User: The target is a Streptomyces dehydrogenase, possibly just one domain of it. The site is a stretch of β-strand and the helices around it, and the binder is a 67-residue minibinder.

Target: MLLTADDHSALHRLPSVEAGRPARGYAHYSASRAAVVTHARAAAVEYGPLGIRVNTVSPGLVHREGLDADWPEGVRRWERAAPAGRLESPRDVGDACVFLASPLASWITGHDLVVDGGVSARPSW

Starting binder: GVEVKIIKREDQEYIIIIPDLPIGPGVEIQHFIIITAKDLKYFKKVEEIAEKLAEINAKTLEEIAKQ

In silico complex, binder last:
């Protein structure tokens, strides 16, 4: 059974990144991601027998109002790195979350779905 | 904060966790944890898993920030 239109809309309304200044570089993001992914994977194995699936979505830099002004260097770097030449939108992330929650992903558990428009596919960036 | 969304359909329930953790100025961590159960009797278990994972994520970032 597919998610309802209301469910789909709620997932697409997920909050984007809030205002603030860059305090940390990409290394902190990578370390935090690894910890979350590792623990989610363990939960997927432990609770799989109950029919519980556990997955993560790791987005790239998600656009929000004011981000260009708050972090212009980061925006330019991410736009250049993304093959499509734009920042990710909240809808791009929400669509991935809807997929993982849906029966279409019934045999996916313990997986980290990178949703960064191909940025991490580059050897370096 | 952690935002938890619950999507319920007949005999299934989906829980989505949105950790609110920063990685840069105005750029918070948006690692989404998607926990899905086919049987509603496991709803409390799914909540427990979600809360534990959110707590681990928050503690990990606090420890990293101290380095």
């Amino acid at each position: 059974m597919l998610l309802t239109a209301d469910d789909h809309s709620a997932l697409h309304r997920l909050p984007s990144v809030e205002a603030g200044r860059p305090a940390r570089g990409y290394a902190h993001y990578s370390a935090s991601r690894a910890a979350v992914v590792t623990h989610a994977r363990a939960a997927a194995v432990e609770y799989g027998p109950l029919g519980i699936r556990v997955n993560t979505v790791s987005p790239g830099l998600v656009h929000r109002e004011g981000l260009d002004a708050d972090w212009p260097e980061g925006v330019r770097r991410w736009e250049r790195a993304a093959p499509a030449g734009r920042l990710e939108s909240p809808r791009d992330v929400g669509d991935a979350c809807v997929f993982l929650a849906s029966p279409l992903a019934s045999w996916i558990t313990g997986h980290d779905l990178v949703v960064d428009g191909g940025v991490s596919a580059r050897p370096s960036w | 904060g952690v935002e938890v969304k619950i999507i319920k359909r007949e005999d299934q329930e989906y829980i989505i966790i949105i950790p609110d953790l920063p990685i840069g100025p105005g750029v918070e961590i948006q690692h989404f944890i998607i926990i899905t159960a086919k049987d509603l009797k496991y709803f409390k278990k799914v909540e427990e898993i979600a809360e534990k994972l959110a707590e681990i994520n928050a503690k990990t970032l606090e420890e990293i920030a101290k380095q």

How do they fit together?

Model: All structures and binding effects here are computed, not measured. The binder's third strand pairs with the target's strand through backbone hydrogen bonds, from binder F32, I34 and T36 to target V57, N55 and R53. The binder's helix lies along the target helix running from H28 to Y47.

User: What does H31Y+K45D+I49S+A65Q do to the binder?

Model: It makes it far less likely to bind, by the model. No reliable placement emerges. Binder H31 originally rests against target Y29, S32 and R33, while K45 and I49 cover target Y47. Shortening those two to polar side chains may strip that cover, though no single mutation is isolated.

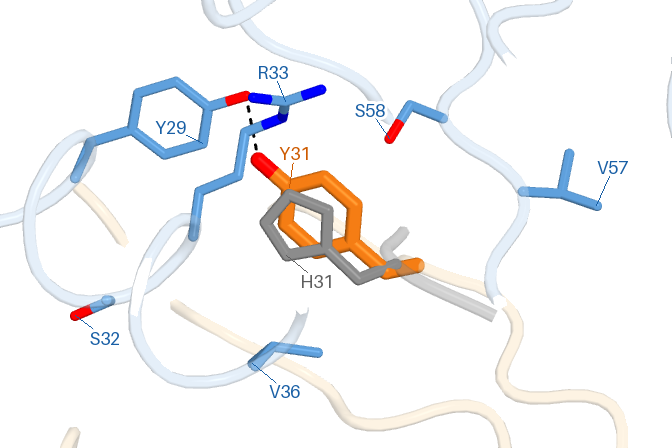
H31Y near target Y29, S32 and R33, with the old side chain gray, the new one orange and target residues blue. Dashes in these pictures mark polar contacts in a single prediction; only those that persist from model to model count as bonds in the text.

User: And Y14L+F32M+I35E?

Model: This design is also far less likely to bind, and the model cannot place it with confidence. Binder F32 normally sits among target L14, V93 and C97, and I35 meets target V54. Losing the ring or putting a charge against valine could each be costly.

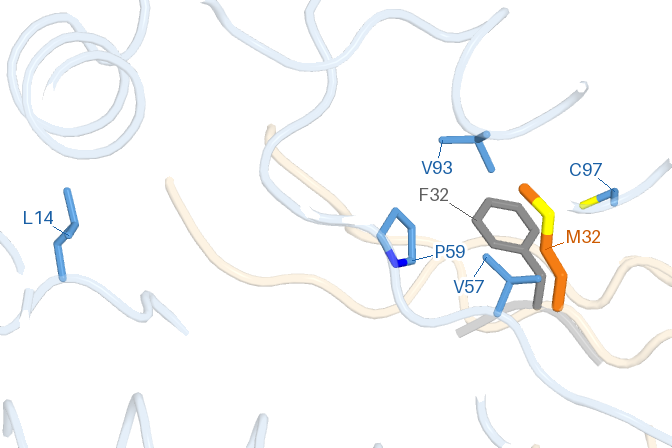
F32M with target L14, V93 and C97.

User: What about E3D+E28D+I34D+N57Q?

Model: Predicted binding becomes far less likely, with no dependable pose. I34D is a plausible cause, since it puts a carboxylate where isoleucine meets the nonpolar target residues C97, L100 and A101.

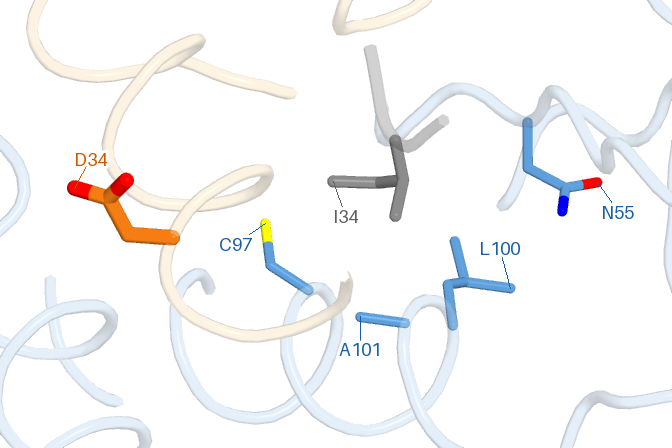
I34D, laid onto the earlier pose, near target C97, L100 and A101.

User: How does K5E+R9V+I16V+V27K fare?

Model: It is about as likely to bind as the start, by the model. Binder R9 gives up its contact with target M1, and the other three positions hardly engage the target to begin with, which may explain the tolerance. The start remains the current lead.

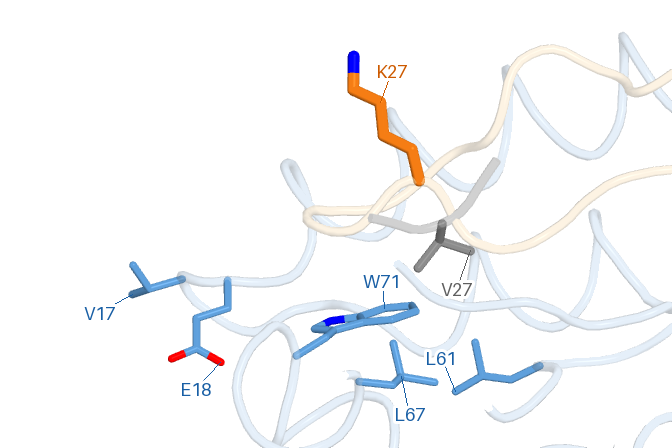
V27K with target V17, E18 and W71.

User: What happens with I35W+T36Y+I56S?

Model: The model rates it far less likely to bind and finds no convincing arrangement. Binder I35 and T36 lie against target V54 and R53, so two large rings may crowd the paired strands. Serine at 56 also offers less surface to target H39.

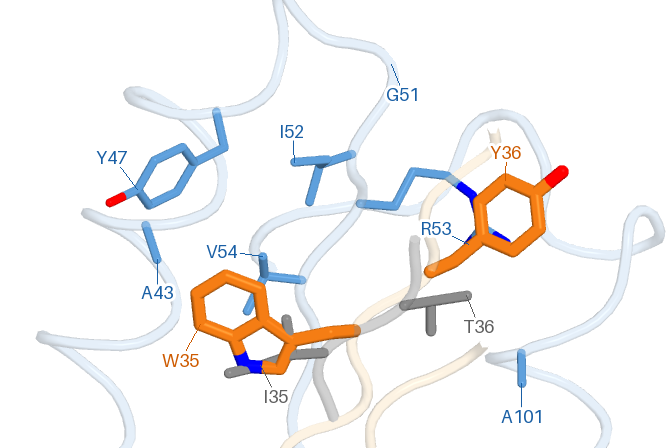
T36Y and I35W beside target I52, R53 and V54.

User: And I7M+G26N+V27A?

Model: The predicted likelihood of binding is essentially unchanged. The binder settles differently, with position 7 trading target D7 and L11 for A101. Positions 26 and 27 only graze the target before and after, so little seems to be at stake there.

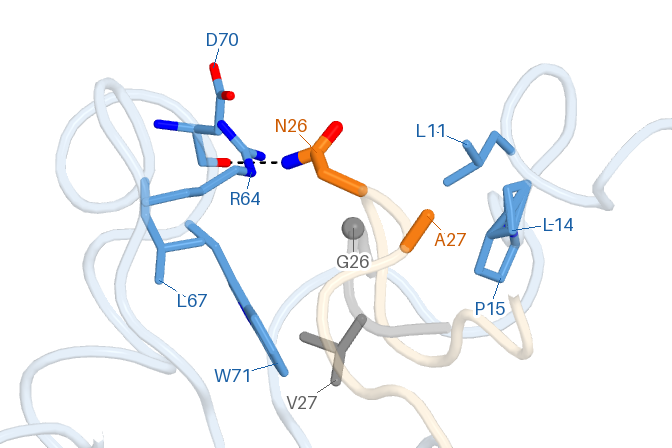
V27A and G26N near target P15, D70 and W71.

User: What does Y14R+E28S+F32Y+A65E do?

Model: By the model, it is neither more nor less likely to bind. Binder Y32 keeps the backbone bond to target V57 and still meets V93 and C97, exchanging L14 for P59. Binder R14 bonds to the backbone of target A101, while position 28 loses target V17. Tyrosine appears acceptable at 32, but the start stays the current lead.

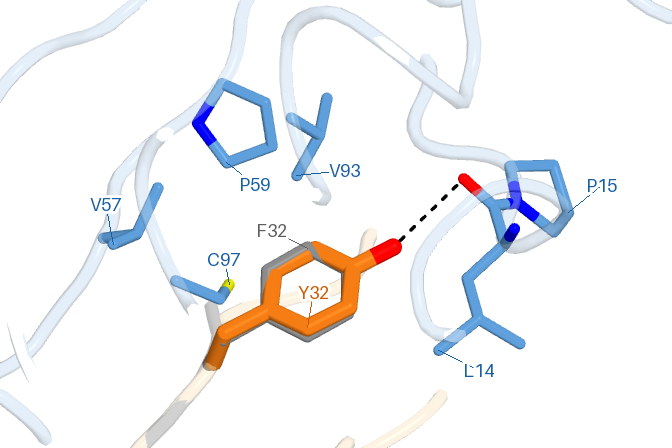
F32Y among target V57, P59, V93 and C97.

User: How about E3I+I29L+I34F+K45L?

Model: That design is far less likely to bind, by the model, and has no trustworthy pose. Phenylalanine at 34 is hydrophobic but may be too bulky beside target C97, L100 and A101. Binder contacts with target Y29 and Y47 are also at stake, so the cause is uncertain.

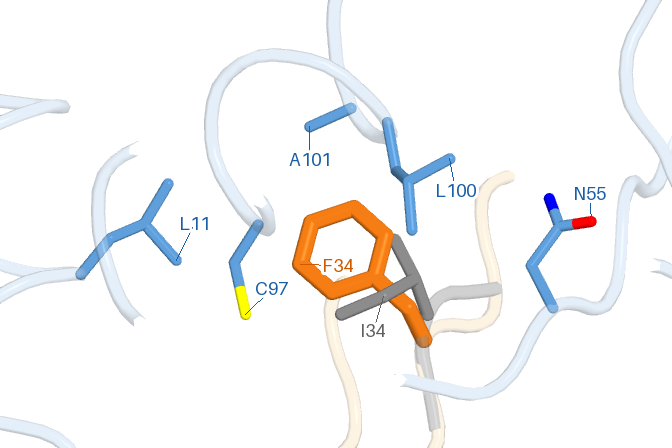
I34F with target C97, L100 and A101.

User: And I35T+K45R+L61D?

Model: It comes out less likely to bind in the model. Binder R45 still lies against target Y47, but T35 only brushes target V54, and D61 loses leucine's contact with target S32. The two polar replacements probably give up useful nonpolar surface.

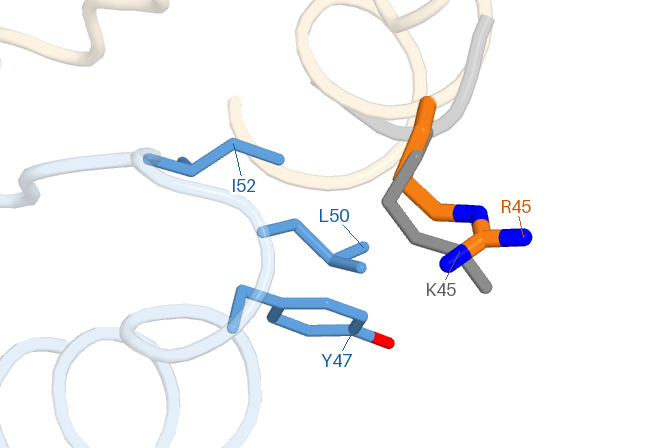
K45R near target Y47, L50 and I52.

User: What comes of I16A+V27L+N57A+L61F?

Model: The model finds it about equally likely to bind. Binder position 57 now reaches target S32 through its backbone, and F61 moves from target S32 to H28. Positions 16 and 27 make no lasting contact. The asparagine side chain at 57 therefore looks dispensable.

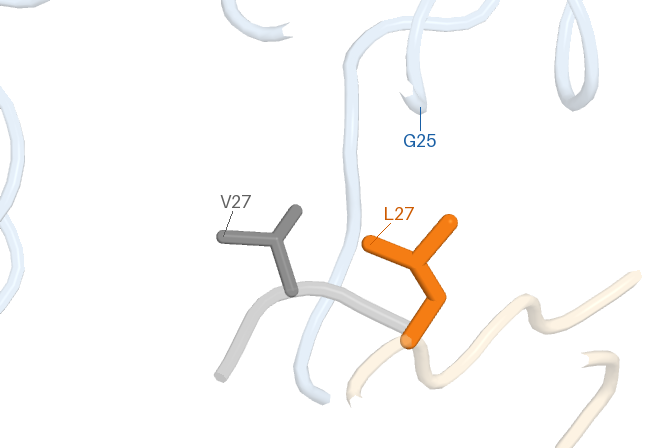
V27L near target G25, with the old binder laid onto the new pose.

User: What about Q30N+F32D+I33A+K45D?

Model: Binding is predicted to be far less likely, and the binder finds no secure position. Aspartate replaces the ring that meets target L14, V93 and C97, and alanine shortens the side chain against target V36. Both could undermine the strand's hydrophobic contacts, and K45D may add to the damage.

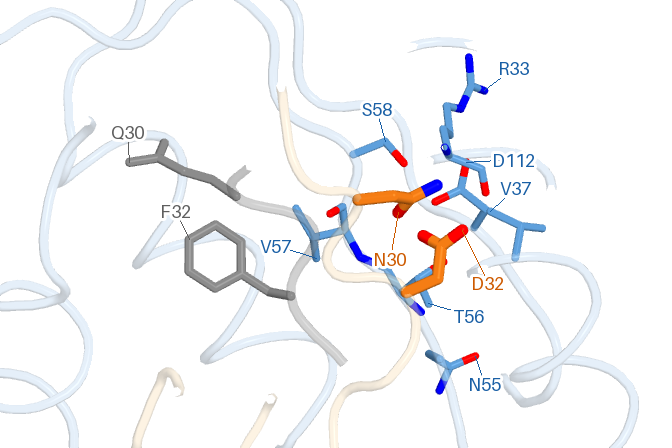
F32D and Q30N, laid onto the earlier pose, near target R33, V57 and S58.

User: How does G24D+H31Q+F32Y do?

Model: It is far more likely to bind, by the model, and becomes the current lead. Binder D24 forms a salt bridge with target R24, where glycine had no steady contact. Binder Q31 hydrogen-bonds to target S58 and the backbone of R33, where histidine simply rested against the helix. Binder Y32 adds a hydrogen bond to target H8 and keeps the strand pairing.

The pose adjusts too, with binder N57 switching its hydrogen bond from target S32 to H39. F32Y brought no net gain in different company, so the other two mutations or the combination may be responsible.

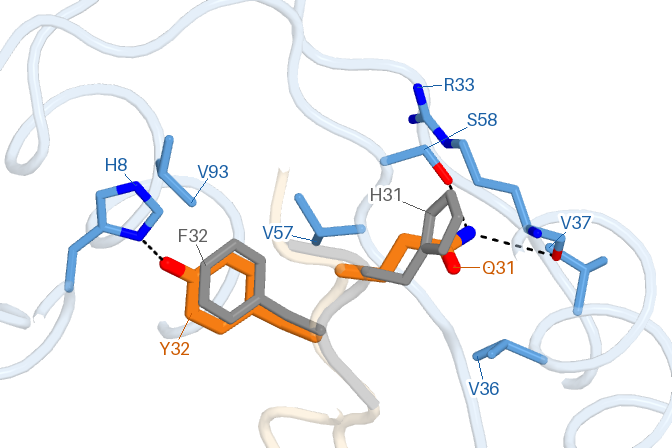
F32Y and H31Q with target H8, R33, V57 and S58.

User: Building on that, what does I33V+T60V+L61Y do?

Model: It is less likely to bind than the current lead, by the model. The shorter V33 only skims target V36, V60 moves from target H39 to A31 and S32, and Y61 moves from target S32 to H28. Binder Q31 also loses its bond to the backbone of target R33, so the rearrangement may cost more than it gains.

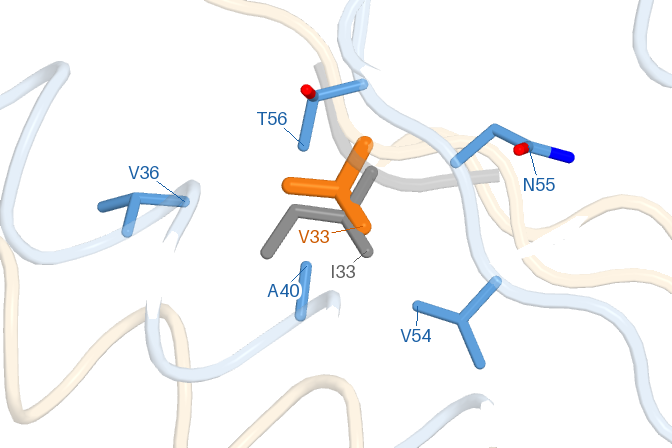
I33V with target V36, V54 and T56.

User: And I23L+Y42L+I56K+N57I?

Model: This one is more likely to bind, by the model, and takes over as the current lead. Binder L23 keeps target Y29 but leaves H28, while L42 and K56 loosen their contacts with target L50 and H39. Binder I57 lies against target H39, whose hydrogen bond passes from N57 to binder T60, and binder L21 gains target S32. A better fit along the target helix is plausible, but the contacts do not single out a cause.

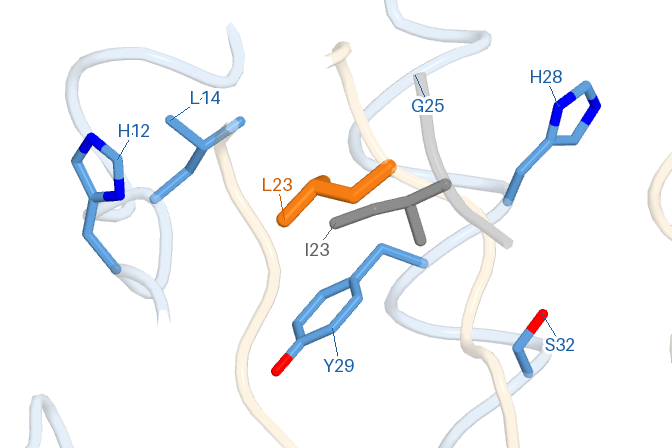
I23L near target H28, Y29 and S32.

User: What about Q12H+G26S+K38L?

Model: The model makes it less likely to bind. Binder S26 reaches target W71 and L38 adds a backbone bond to target G51, but position 12 loses target S102 and binder L21 loses target Y29. Those losses may outweigh the additions, though the balance is unclear.

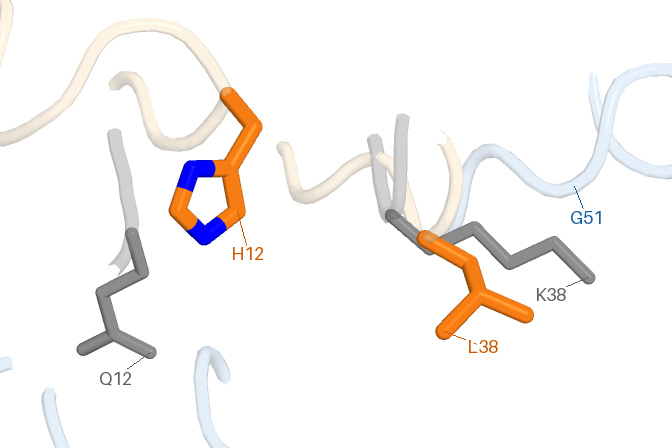
Q12H and K38L, with target G51 shown and the old binder laid onto the new pose.

User: How does Q12D+E28S+Q31K+A37G fare?

Model: It is far less likely to bind than the current lead, by the model. Binder K31 keeps the hydrogen bond to target S58 but brings a positive charge close to target R33, which may repel it. Position 12 again loses target S102, and glycine at 37 could loosen the strand.

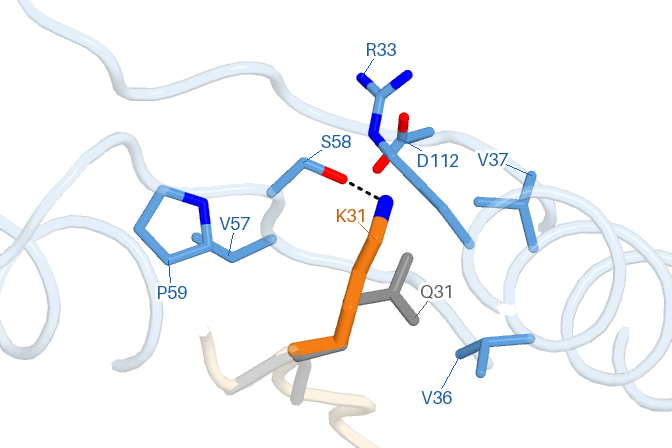
Q31K near target R33, S58 and D112.

User: And Q12L+L53I+L61F?

Model: Predicted binding is less likely. Binder L12 adds target A101 to its contact with S102, and F61 adds target V36 to S32, but I53 keeps only target A43 and loses H39. Isoleucine's different branching may fit this helix contact less well, although L53I is not tested alone.

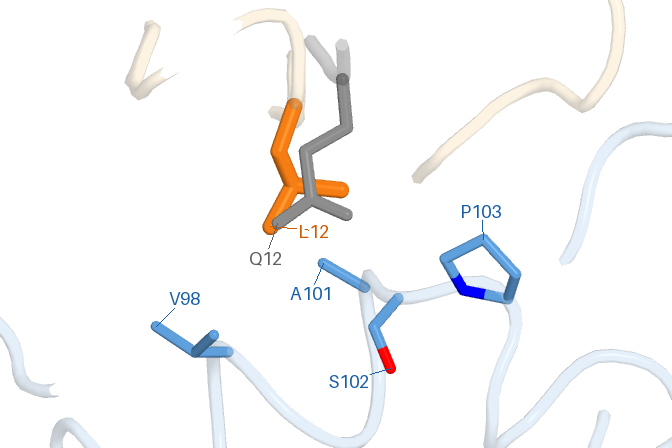
Q12L with target A101, S102 and P103.

User: What does L21Y+E28N+I33F do?

Model: By the model, it leaves the binder far less likely to bind. Y21 loses leucine's contacts with target Y29 and S32. Binder F33 reaches target A40 and T56 as well as V36, but the binder shifts, perhaps to accommodate the ring. Touching more of the target need not mean a better fit.

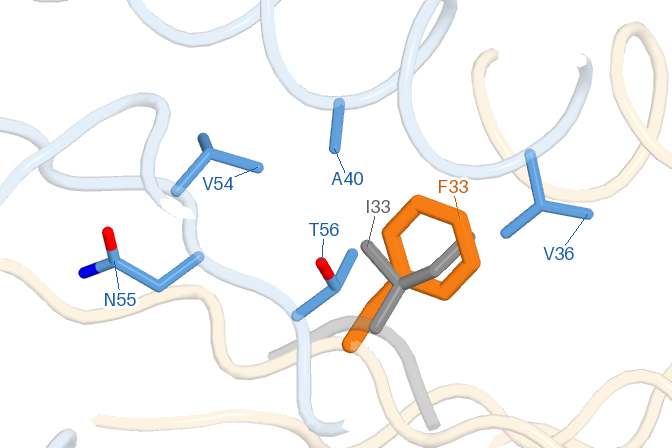
I33F among target V36, A40 and T56.

User: And L23I+E28K+Q31K+L40K?

Model: It is less likely to bind, by the model. This time binder K31 forms a salt bridge with target D112 while keeping S58, so repulsion is not a general explanation for lysine here. Binder I23 still meets target Y29, K28 reaches target P15, and K40 stays clear of the target. Binder L21 loses target Y29, which may contribute.

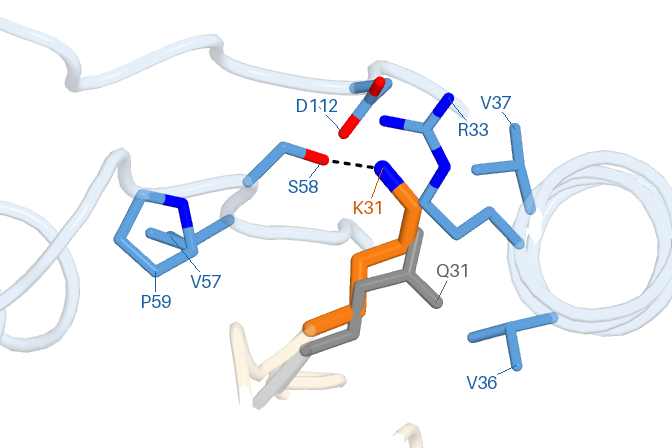
Q31K with target R33, S58 and D112.

User: Which design is best overall?

Model: The one carrying G24D+H31Q+F32Y and I23L+Y42L+I56K+N57I. It is far more likely to bind than the start, by the model, and its predicted interface is confident.

Final binder: GVEVKIIKREDQEYIIIIPDLPLDPGVEIQQYIIITAKDLKLFKKVEEIAEKLAEKIAKTLEEIAKQ

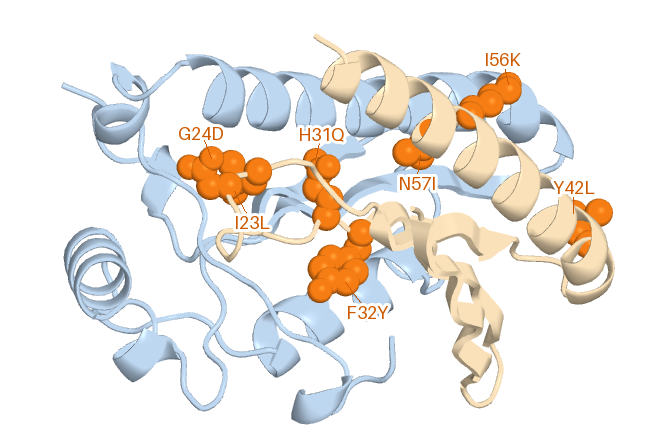
The final complex, with the target pale blue, the binder pale orange and side chains that differ from the start as orange spheres.

User: So what does this target want from a binder?

Model: The predictions favor a strand whose positions 32, 34 and 36 pair with target V57, N55 and R53. They favor an aromatic ring at binder 32 near target P59 and V93, isoleucine at 33, 34 and 35 against target V36, C97 and V54, and a small threonine at 36. Neutral glutamine at 31 suits target S58. Aspartate at 24 is retained, though its salt bridge is not among the final contacts.

Along the target helix, they favor aliphatic side chains: binder L21 and L23 at target Y29, I49 at Y47, L53 and I57 at H39, and L61 and I64 near S32. Binder T60 supplies a hydrogen bond to target H39.

They disfavor designs with acidic residues at binder 32, 34 or 35, large rings at 33 through 36, lysine at 31, or a lost contact between binder L21 and target Y29. Because every design combines mutations, these preferences remain inferences.